Student: A lysine sits on a helix of this target, flanked by a leucine and an isoleucine. What are we looking at?

Tutor: A phage protein from Veillonella, possibly just one domain of it, paired with a nanobody. All the structures and binding outcomes we discuss are computed, not measured.

Student: The target sequence is: MKKIECNYFGQGQYIYFNISRLAQLEQAIGVKAMELITTVPGLTELLHAFSIGLAHEQRQTPNWYANRIDELLEEGVTFDELSTVVLKALIGSGLLGKKAYAMAFPDEAVESDNEEVKN

The starting nanobody is: DVQLQASGGGSVQAGGSLRLSCVASQNLDSNWILGWYRQVPGSQRERVALIFGEFTAYAGSVEGRFTISRDNAKNSIYLQMNNLKPEDSAVYYCRADDPGSYWGQGTQVTVSS

Here is the predicted structure of the unmutated complex.
């Protein structure tokens, strides 16, 4: 998976989704993660995505993120900017397969070393 | 700030084609999500296509008929719209995200039956 820089909730943070986090997200929002890629996410979906995708940075609830987003909106950050970070993290999860990942991140290898794939 | 200028809208009969263009004031970065959106008066704006690196995705209502592309040498993104339907009539906007959220002016597309 690809870790996406996310400074909105703390300097130097990264948001990402692995399979476990994608499963948690789908369970929390009741729709497949693929639908978040093809449509504009709603507010509840975005809050759960931040809560789950940033769980390694802080273990916080969707409501905690809602309060932080209130502050960000007053500072001029837009909902579109916030949703773009989540969109990149979902594409970077590898959910869409290796070909789609390589198209989105052409300069990135999924593994930088030898690949634990058989030789 | 990134400035975007959209063009290529117009009137066309159903089944026809149009190509929208959007020129950015600076080089397109592969880290940007670029997209086309449309809005009918009284409705919410919807995303019809996005491109991120070479990855593309489309709304179900336009998949197979619309193609988003980019030309980095010309700082441009395009939307090729084929087999147009009256339901495609809207104001179309291009958008670039990261470093900020930047929108082009709307360009009107009108498809008559």
């Amino acid at each position: 998976m690809k870790k996406i820089e996310c400074n909105y909730f703390g300097q130097g943070q990264y948001i990402y989704f692995n399979i476990s986090r994608l499963a948690q997200l789908e369970q929390a929002i009741g729709v497949k993660a693929m639908e978040l890629i093809t449509t504009v996410p709603g507010l509840t979906e975005l809050l759960h995505a931040f809560s789950i995708g940033l769980a390694h940075e802080q273990r916080q609830t969707p409501n905690w993120y809602a309060n932080r987003i209130d502050e960000l909106l007053e500072e001029g950050v837009t909902f579109d900017e916030l949703s773009t970070v989540v969109l990149k993290a979902l594409i970077g999860s590898g959910l869409l397969g290796k070909k789609a990942y390589a198209m989105a991140f052409p300069d990135e290898a999924v593994e930088s070393d030898n690949e634990e794939v058989k030789n | 700030d990134v400035q975007l200028q959209a063009s290529g809208g117009g009137s066309v009969q159903a089944g026809g084609s149009l190509r929208l263009s959007c020129v950015a004031s600076q080089n397109l970065d592969s880290n940007w999500i670029l997209g086309w959106y449309r809005q009918v008066p009284g409705s919410q704006r919807e995303r019809v296509a996005l491109i991120f690196g070479e990855f593309t995705a489309y709304a179900g209502s336009v998949e197979g008929r619309f193609t988003i592309s980019r030309d980095n040498a010309k700082n441009s993104i395009y939307l090729q719209m084929n087999n147009l339907k009256p339901e495609d009539s809207a104001v179309y906007y291009c958008r670039a995200d990261d470093p900020g959220s930047y929108w082009g002016q709307g360009t009107q597309v009108t498809v008559s039956s």

Numbering runs sequentially along each chain, so that lysine is the target's Lys88. Each trial alters the template, meaning the best design so far. In CDR3, the binder's Asp98 forms a salt bridge with Lys88. What does Asp98 to Trp do?

Tutor: The variant is predicted to bind far more weakly, and no reliable pose emerges. A bulky, neutral indole cannot pair with lysine as a carboxylate does, so lost charge, crowding or both may be responsible.

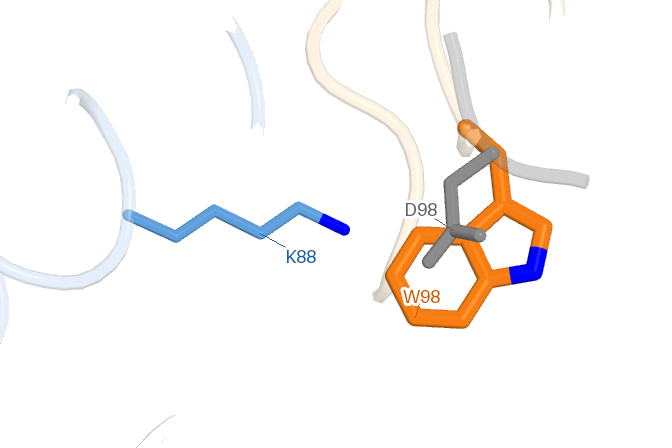
Asp98 to Trp beside the target's Lys88, with the old side chain gray, the new one orange and target residues blue. The close-ups each come from a single predicted structure, whose polar contacts are dashed; the text goes by what most predictions agree on, which may be fewer bonds.

Student: Suppose Asp98 to Ile comes with Glu54 to Leu and Phe55 to Ile in CDR2. Glu54 lies against the target's Met103, hydrogen bonding backbone to backbone, and Phe55 nestles among its Ile37, Ile91, Leu96, Ala100, Met103 and Ala104.

Tutor: That ranks far worse, with no dependable pose. The salt bridge is impossible and isoleucine may underfill the hydrophobic pocket, but we cannot apportion the blame.

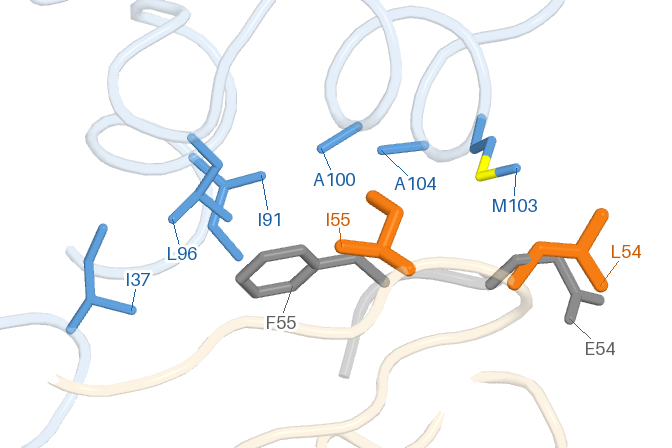
Phe55 to Ile and Glu54 to Leu, with target residues including Ile37, Ile91 and Met103.

Student: What about Asp98 to Glu with Arg95 to Leu? Arg95, in CDR3, rests on the target's Asp80 and hydrogen bonds to its backbone.

Tutor: Predicted affinity is much lower, and the binder's placement is uncertain. Keeping an acid opposite Lys88 is not enough here. Glutamate's extra length may misplace the charge, or leucine may suit Asp80 poorly.

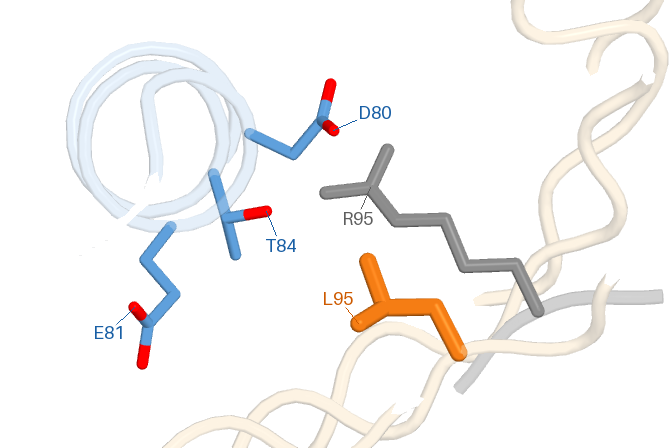
Arg95 to Leu near the target's Asp80, Glu81 and Thr84.

Student: And Arg95 to Glu alone, at that same contact with Asp80?

Tutor: The predicted effect is negative. Glu95 brings a like charge close to Asp80, and the binder's Asp98 loses its bridge to Lys88. Repulsion probably unsettles the loop.

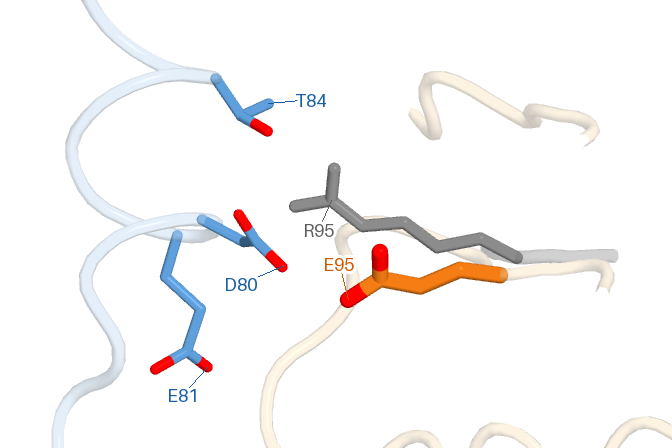
Arg95 to Glu near the target's Asp80, Glu81 and Thr84.

Student: Pro99 in CDR3 only grazes the target's Glu81. How does Pro99 to Lys fare?

Tutor: It ranks better and becomes the template. Lys99 merely brushes the target's Tyr8 and Glu81, and the binder's Asp97 loses a hydrogen bond to Thr84, so the contacts don't explain the gain. A positive charge near an acidic patch, or a freer backbone, might help.

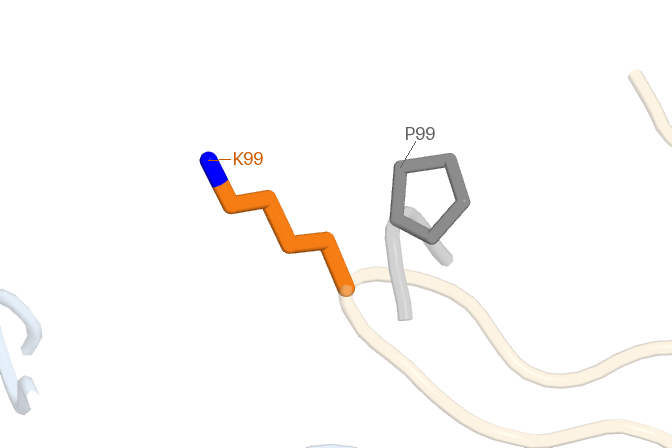
Pro99 to Lys, with no target residue close enough to be drawn.

Student: Take Ser30 to His and Asn31 to Gln in CDR1, with Leu50 to Tyr and Phe52 to Trp in CDR2. Ser30 skims the target's Asp107, Asn31 makes a backbone hydrogen bond with Lys88, Leu50 brushes Ile37 and Leu87, and Phe52 lies against Lys88, Ile91, Ala104 and Phe105.

Tutor: The combination is far inferior by the score and yields no trustworthy pose. Every side chain grows, so crowding is plausible, but no single substitution is implicated.

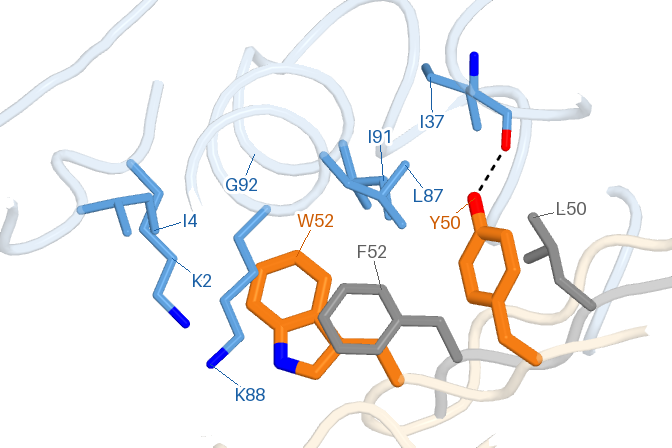
Phe52 to Trp and Leu50 to Tyr, with target residues including Leu87, Lys88 and Ile91.

Student: What of Leu50 to Glu, Gly53 to Leu and Ser101 to Tyr? All have light contacts: Leu50 with the target's Ile37 and Leu87, Gly53 with Met103 and Ala104, and Ser101 with Thr78, Asp80, Glu81 and Thr84.

Tutor: This ranks much worse, and the complex is not modelled reliably. Glutamate would put a charge beside hydrophobic residues, and tyrosine may not fit where serine does. A light contact need not mean spare room.

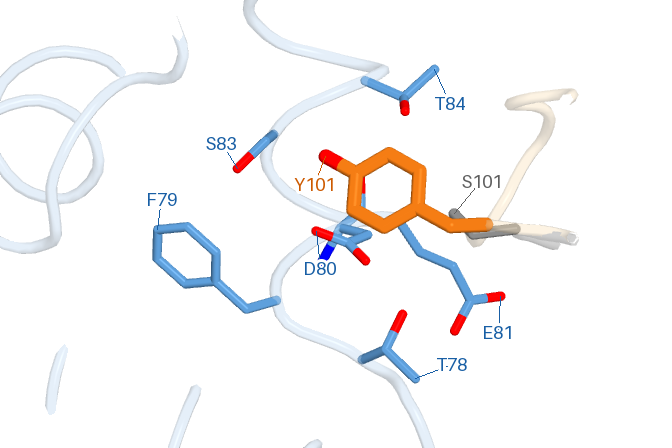
Ser101 to Tyr laid onto the template's pose, near target residues including Asp80, Glu81 and Thr84.

Student: How about Ser30 to Pro, Phe52 to Met and Phe55 to Met? The serine is at the rim by the target's Asp107, while both rings cover the patch around Ile91 and Ala104.

Tutor: The predicted effect is strongly negative, with no settled pose. Methionine is hydrophobic but flexible, and may be a poor stand-in for a flat ring. Proline could also distort CDR1.

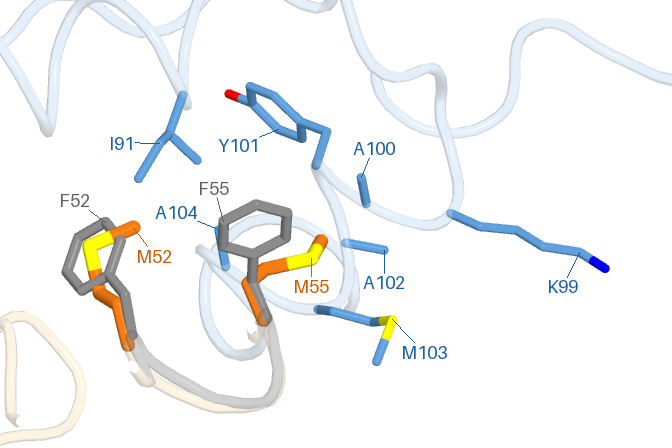
Phe55 to Met and Phe52 to Met laid onto the template's pose, near target residues including Ile91, Met103 and Ala104.

Student: Consider Asn31 to His, Gly53 to Ser, Phe55 to Ile and Asp98 to Arg. Asn31 and Asp98 engage the target's Lys88, Gly53 grazes Met103 and Ala104, and Phe55 fills the pocket.

Tutor: Predicted affinity is far lower, without a credible pose. Arginine would face Lys88 with a like charge while the pocket loses its ring, and either could matter.

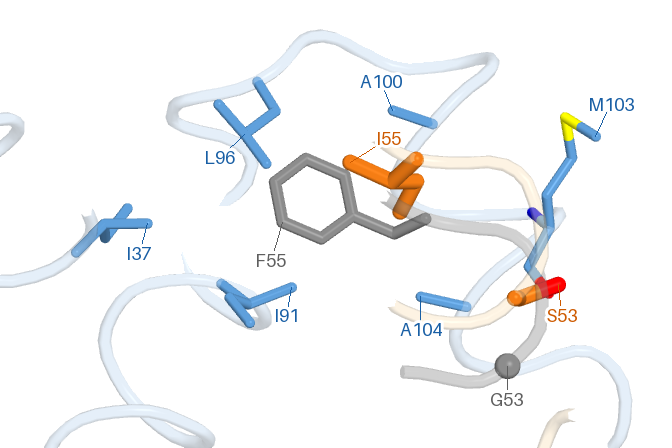
Phe55 to Ile and Gly53 to Ser, with target residues including Ile91, Met103 and Ala104.

Student: And Leu50 to Thr, Phe52 to Trp, Phe55 to Ile and Asp98 to Asn? That covers the light touch on the target's Ile37 and Leu87, both rings on Ile91, and the bridge to Lys88.

Tutor: The design is predicted to bind much more weakly, and its position is unresolved. Asparagine keeps aspartate's shape without its charge, which hints that the charge matters, though the other substitutions confound the comparison.

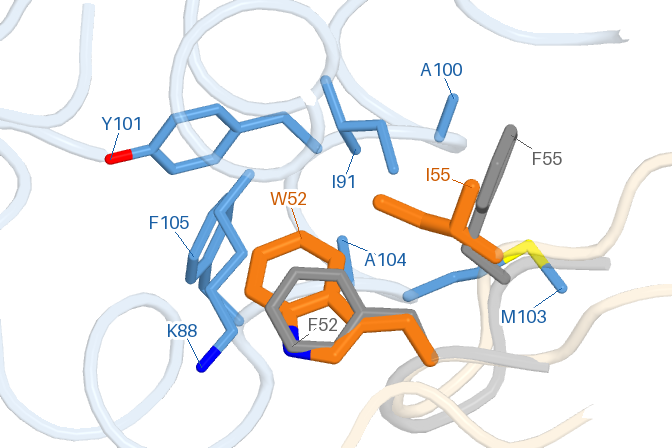
Phe55 to Ile and Phe52 to Trp laid onto the template's pose, near target residues including Lys88, Ile91 and Phe105.

Student: Ile33 in CDR1 leans on the target's Leu87 and Lys88, Gly100 skims Glu81, and Ser101 skims the stretch from Thr78 to Thr84. What happens with Ile33 to Ser, Gly100 to Ser and Ser101 to Ala?

Tutor: They rank far worse, leaving no convincing pose. A small polar serine probably cannot replace isoleucine against leucine and the lysine's carbon chain, although the CDR3 changes may contribute.

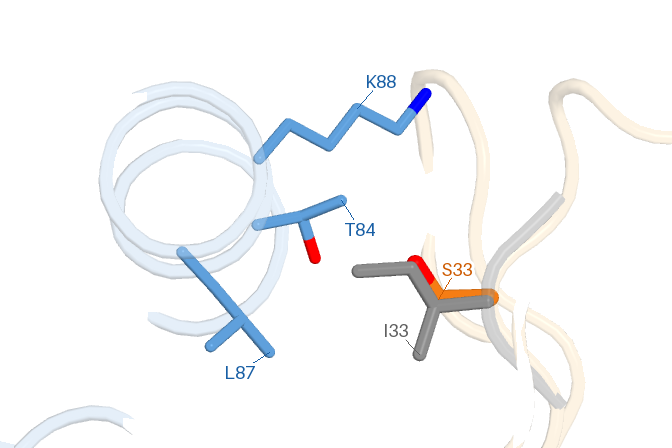
Ile33 to Ser laid onto the template's pose, beside the target's Thr84, Leu87 and Lys88.

Student: What about Gly53 to Asn with Ala59 to Val, both in CDR2? Gly53 only grazes the target's Met103 and Ala104, and Ala59 has no lasting contact.

Tutor: The pair is superior by the score and is carried forward. Asn53 hydrogen bonds to the backbone of the target's Ala104 and rests on Pro106, while Val59 just reaches Thr38. The binder's Phe52 slips off Ile91. The new contacts at 53 are the likelier cause, but neither substitution is tested alone.

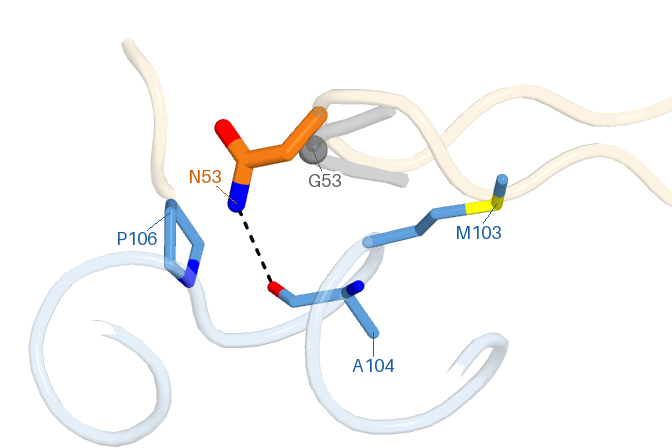
Gly53 to Asn beside the target's Met103, Ala104 and Pro106.

Student: Then Phe52 to Trp, Arg95 to Tyr and Asp97 to Pro? In this template Phe52 contacts the target's Lys88, Ala104 and Phe105, Arg95 rests on Asp80, and Asp97 touches and hydrogen bonds to Thr84.

Tutor: Predicted affinity is higher, making this the template. Trp52 keeps those contacts and regains Ile91, Tyr95 hydrogen bonds to Asp80, and Pro97 sits on Asp80 and Thr84. The binder's Asp98 also settles against Thr84, though its Asn31 loses the bond to Lys88. The larger ring may span the patch better, and removing an acid near Asp80 may help. Evidently Trp52 can fit, despite its earlier appearances in poor combinations.

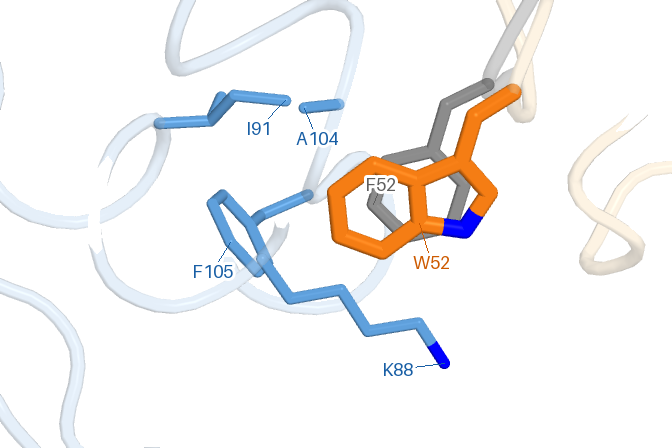
Phe52 to Trp among the target's Lys88, Ile91, Ala104 and Phe105.

Student: What do Pro97 to Tyr and Asp98 to Ser do? Both old residues touch the target's Thr84, with Pro97 also on Asp80 and Asp98 bridging to Lys88.

Tutor: The result is much inferior by the score. Tyr97 hydrogen bonds to the target's Tyr8 and lies on Glu81 and Thr84, and the binder's Trp103 meets Asp80. But Ser98 holds no steady contact, and Tyr95 loses its bond to Asp80. The new contacts apparently cannot repay those losses.

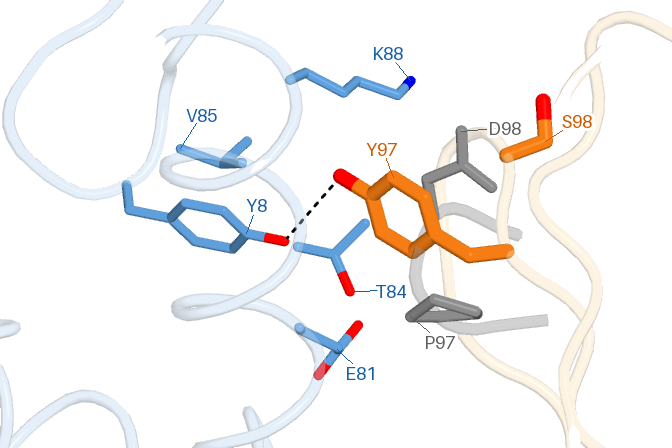
Pro97 to Tyr and Asp98 to Ser, with the old binder laid onto the new pose, near target residues including Tyr8, Thr84 and Lys88.

Student: How do Ile33 to Ala and Phe55 to His fare? Ile33 currently lies on the target's Thr84 and Lys88, and Phe55 is in its pocket.

Tutor: The predicted effect is heavily negative, and no pose is dependable. Alanine offers less surface, and histidine, though aromatic, is probably too polar for that pocket.

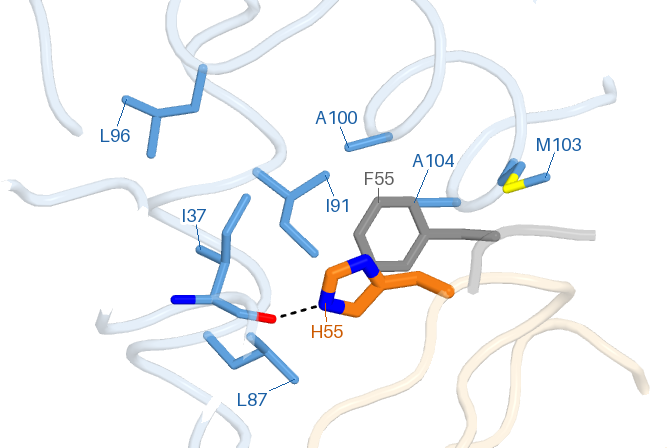
Phe55 to His among target residues including Ile37, Ile91 and Leu96.

Student: And Phe55 to His with Ile33 to Val and Tyr95 to Arg? The same contacts are involved, plus Tyr95's bond to the target's Asp80.

Tutor: That ranks far worse, and the binder shifts. Val33 retains isoleucine's contacts, Arg95 forms a salt bridge with Asp80, and the binder's Asn31 and Arg47 gain backbone hydrogen bonds. However, His55 touches only Lys2 and Ile91, Trp52 leaves Ala104 and Phe105, and Asn53 loses its bond to Ala104. This suggests that added polar contacts cannot replace a filled pocket.

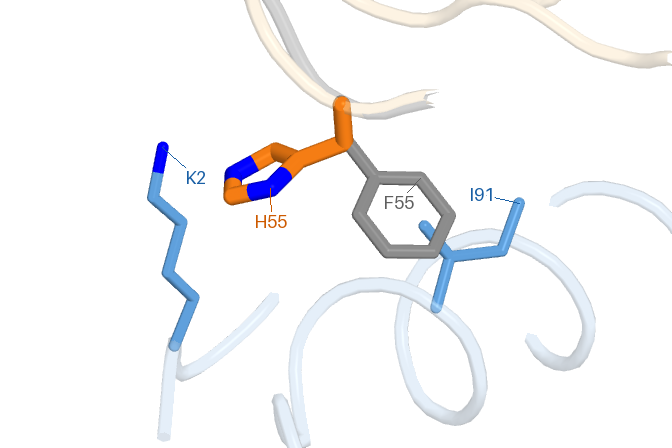
Phe55 to His, with the old binder laid onto the new pose, near the target's Lys2 and Ile91.

Student: What about Trp52 to Asp, Tyr58 to His and Val59 to Thr? Trp52 spans the target's Lys88, Ile91, Ala104 and Phe105. The other two brush Thr38, and Val59 also Thr39.

Tutor: The variant is predicted to bind far more weakly, with no reliable placement. Despite the nearby lysine, this surface is mostly nonpolar, so swapping a broad ring for a small acid is the likeliest cause.

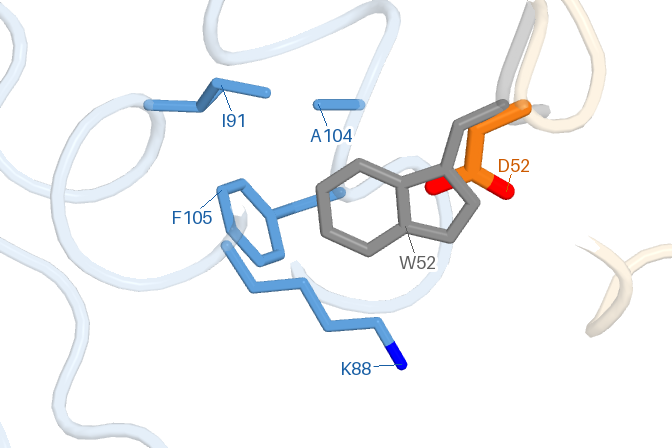
Trp52 to Asp laid onto the template's pose, among the target's Lys88, Ile91, Ala104 and Phe105.

Student: And Asn53 to Tyr, Val59 to Ala, Tyr95 to Phe and Pro97 to Ser? Asn53 bonds to the target's Ala104 and touches Pro106, Val59 brushes Thr38 and Thr39, Tyr95 bonds to Asp80, and Pro97 rests on Asp80 and Thr84.

Tutor: This is predicted to bind more tightly and becomes the template. Tyr53 lies against Ala104 and Phe105, Ala59 grazes Thr38, Phe95 stays on Asp80, and Ser97 hydrogen bonds to Thr84. The binder's Asn31 regains its bond to Lys88, and its framework residues Tyr37 and Arg47 reach Val40 and the Leu36 backbone, respectively. In exchange, Ile33 leaves Thr84, Trp52 leaves Ala104, and Glu54 loses its bond to Met103. Wider aromatic cover and an uncharged partner for Thr84 may explain the gain, but neither is isolated.

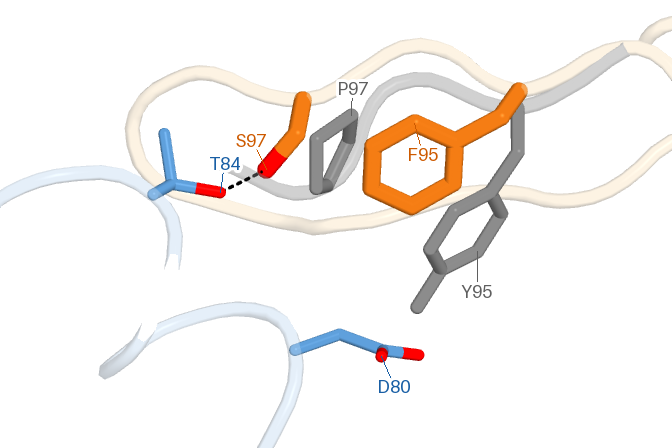
Pro97 to Ser and Tyr95 to Phe, with the old binder laid onto the new pose, beside the target's Asp80 and Thr84.

Student: Which design is best overall?

Tutor: That one, which ranks far better than the start and has a confidently predicted interface. It carries Trp52, Tyr53, Phe95, Ser97 and Lys99, and its sequence is: DVQLQASGGGSVQAGGSLRLSCVASQNLDSNWILGWYRQVPGSQRERVALIWYEFTAYAGSVEGRFTISRDNAKNSIYLQMNNLKPEDSAVYYCFASDKGSYWGQGTQVTVSS

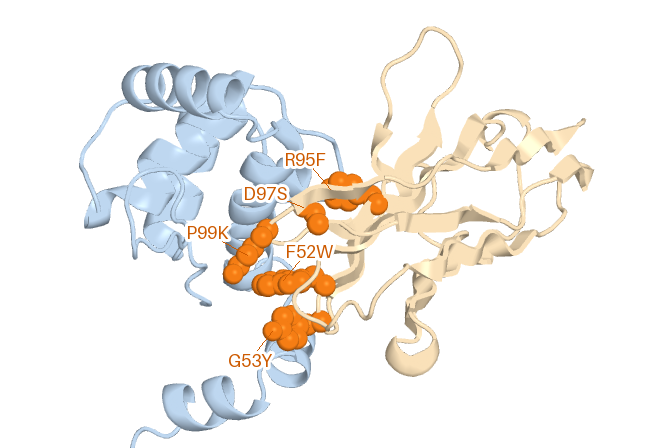
The final complex, with the target pale blue, the binder pale orange and side chains that differ from the start as orange spheres.

Student: So what does this target want from a binder?

Tutor: The predictions favor aromatic cover for its hydrophobic patch around Ile91, Ala104 and Phe105, supplied by the binder's Phe55, Trp52 and Tyr53. Phe55 is never changed alone, but every design replacing it ranks far worse, as does every design replacing Asp98. The target's Lys88 appears to want that aspartate, with the binder's Ile33 alongside and Asn31 making a backbone hydrogen bond.

Near the target's Asp80 and Thr84, the predictions favor an aromatic at binder position 95, a small hydrogen-bonding residue at 97 and lysine at 99. The framework's Arg47 holds the target backbone from Leu36 to Thr39. Avoid an acid at 95, loss of the acid at 98 and, more tentatively, small or polar replacements at 33, 52 and 55.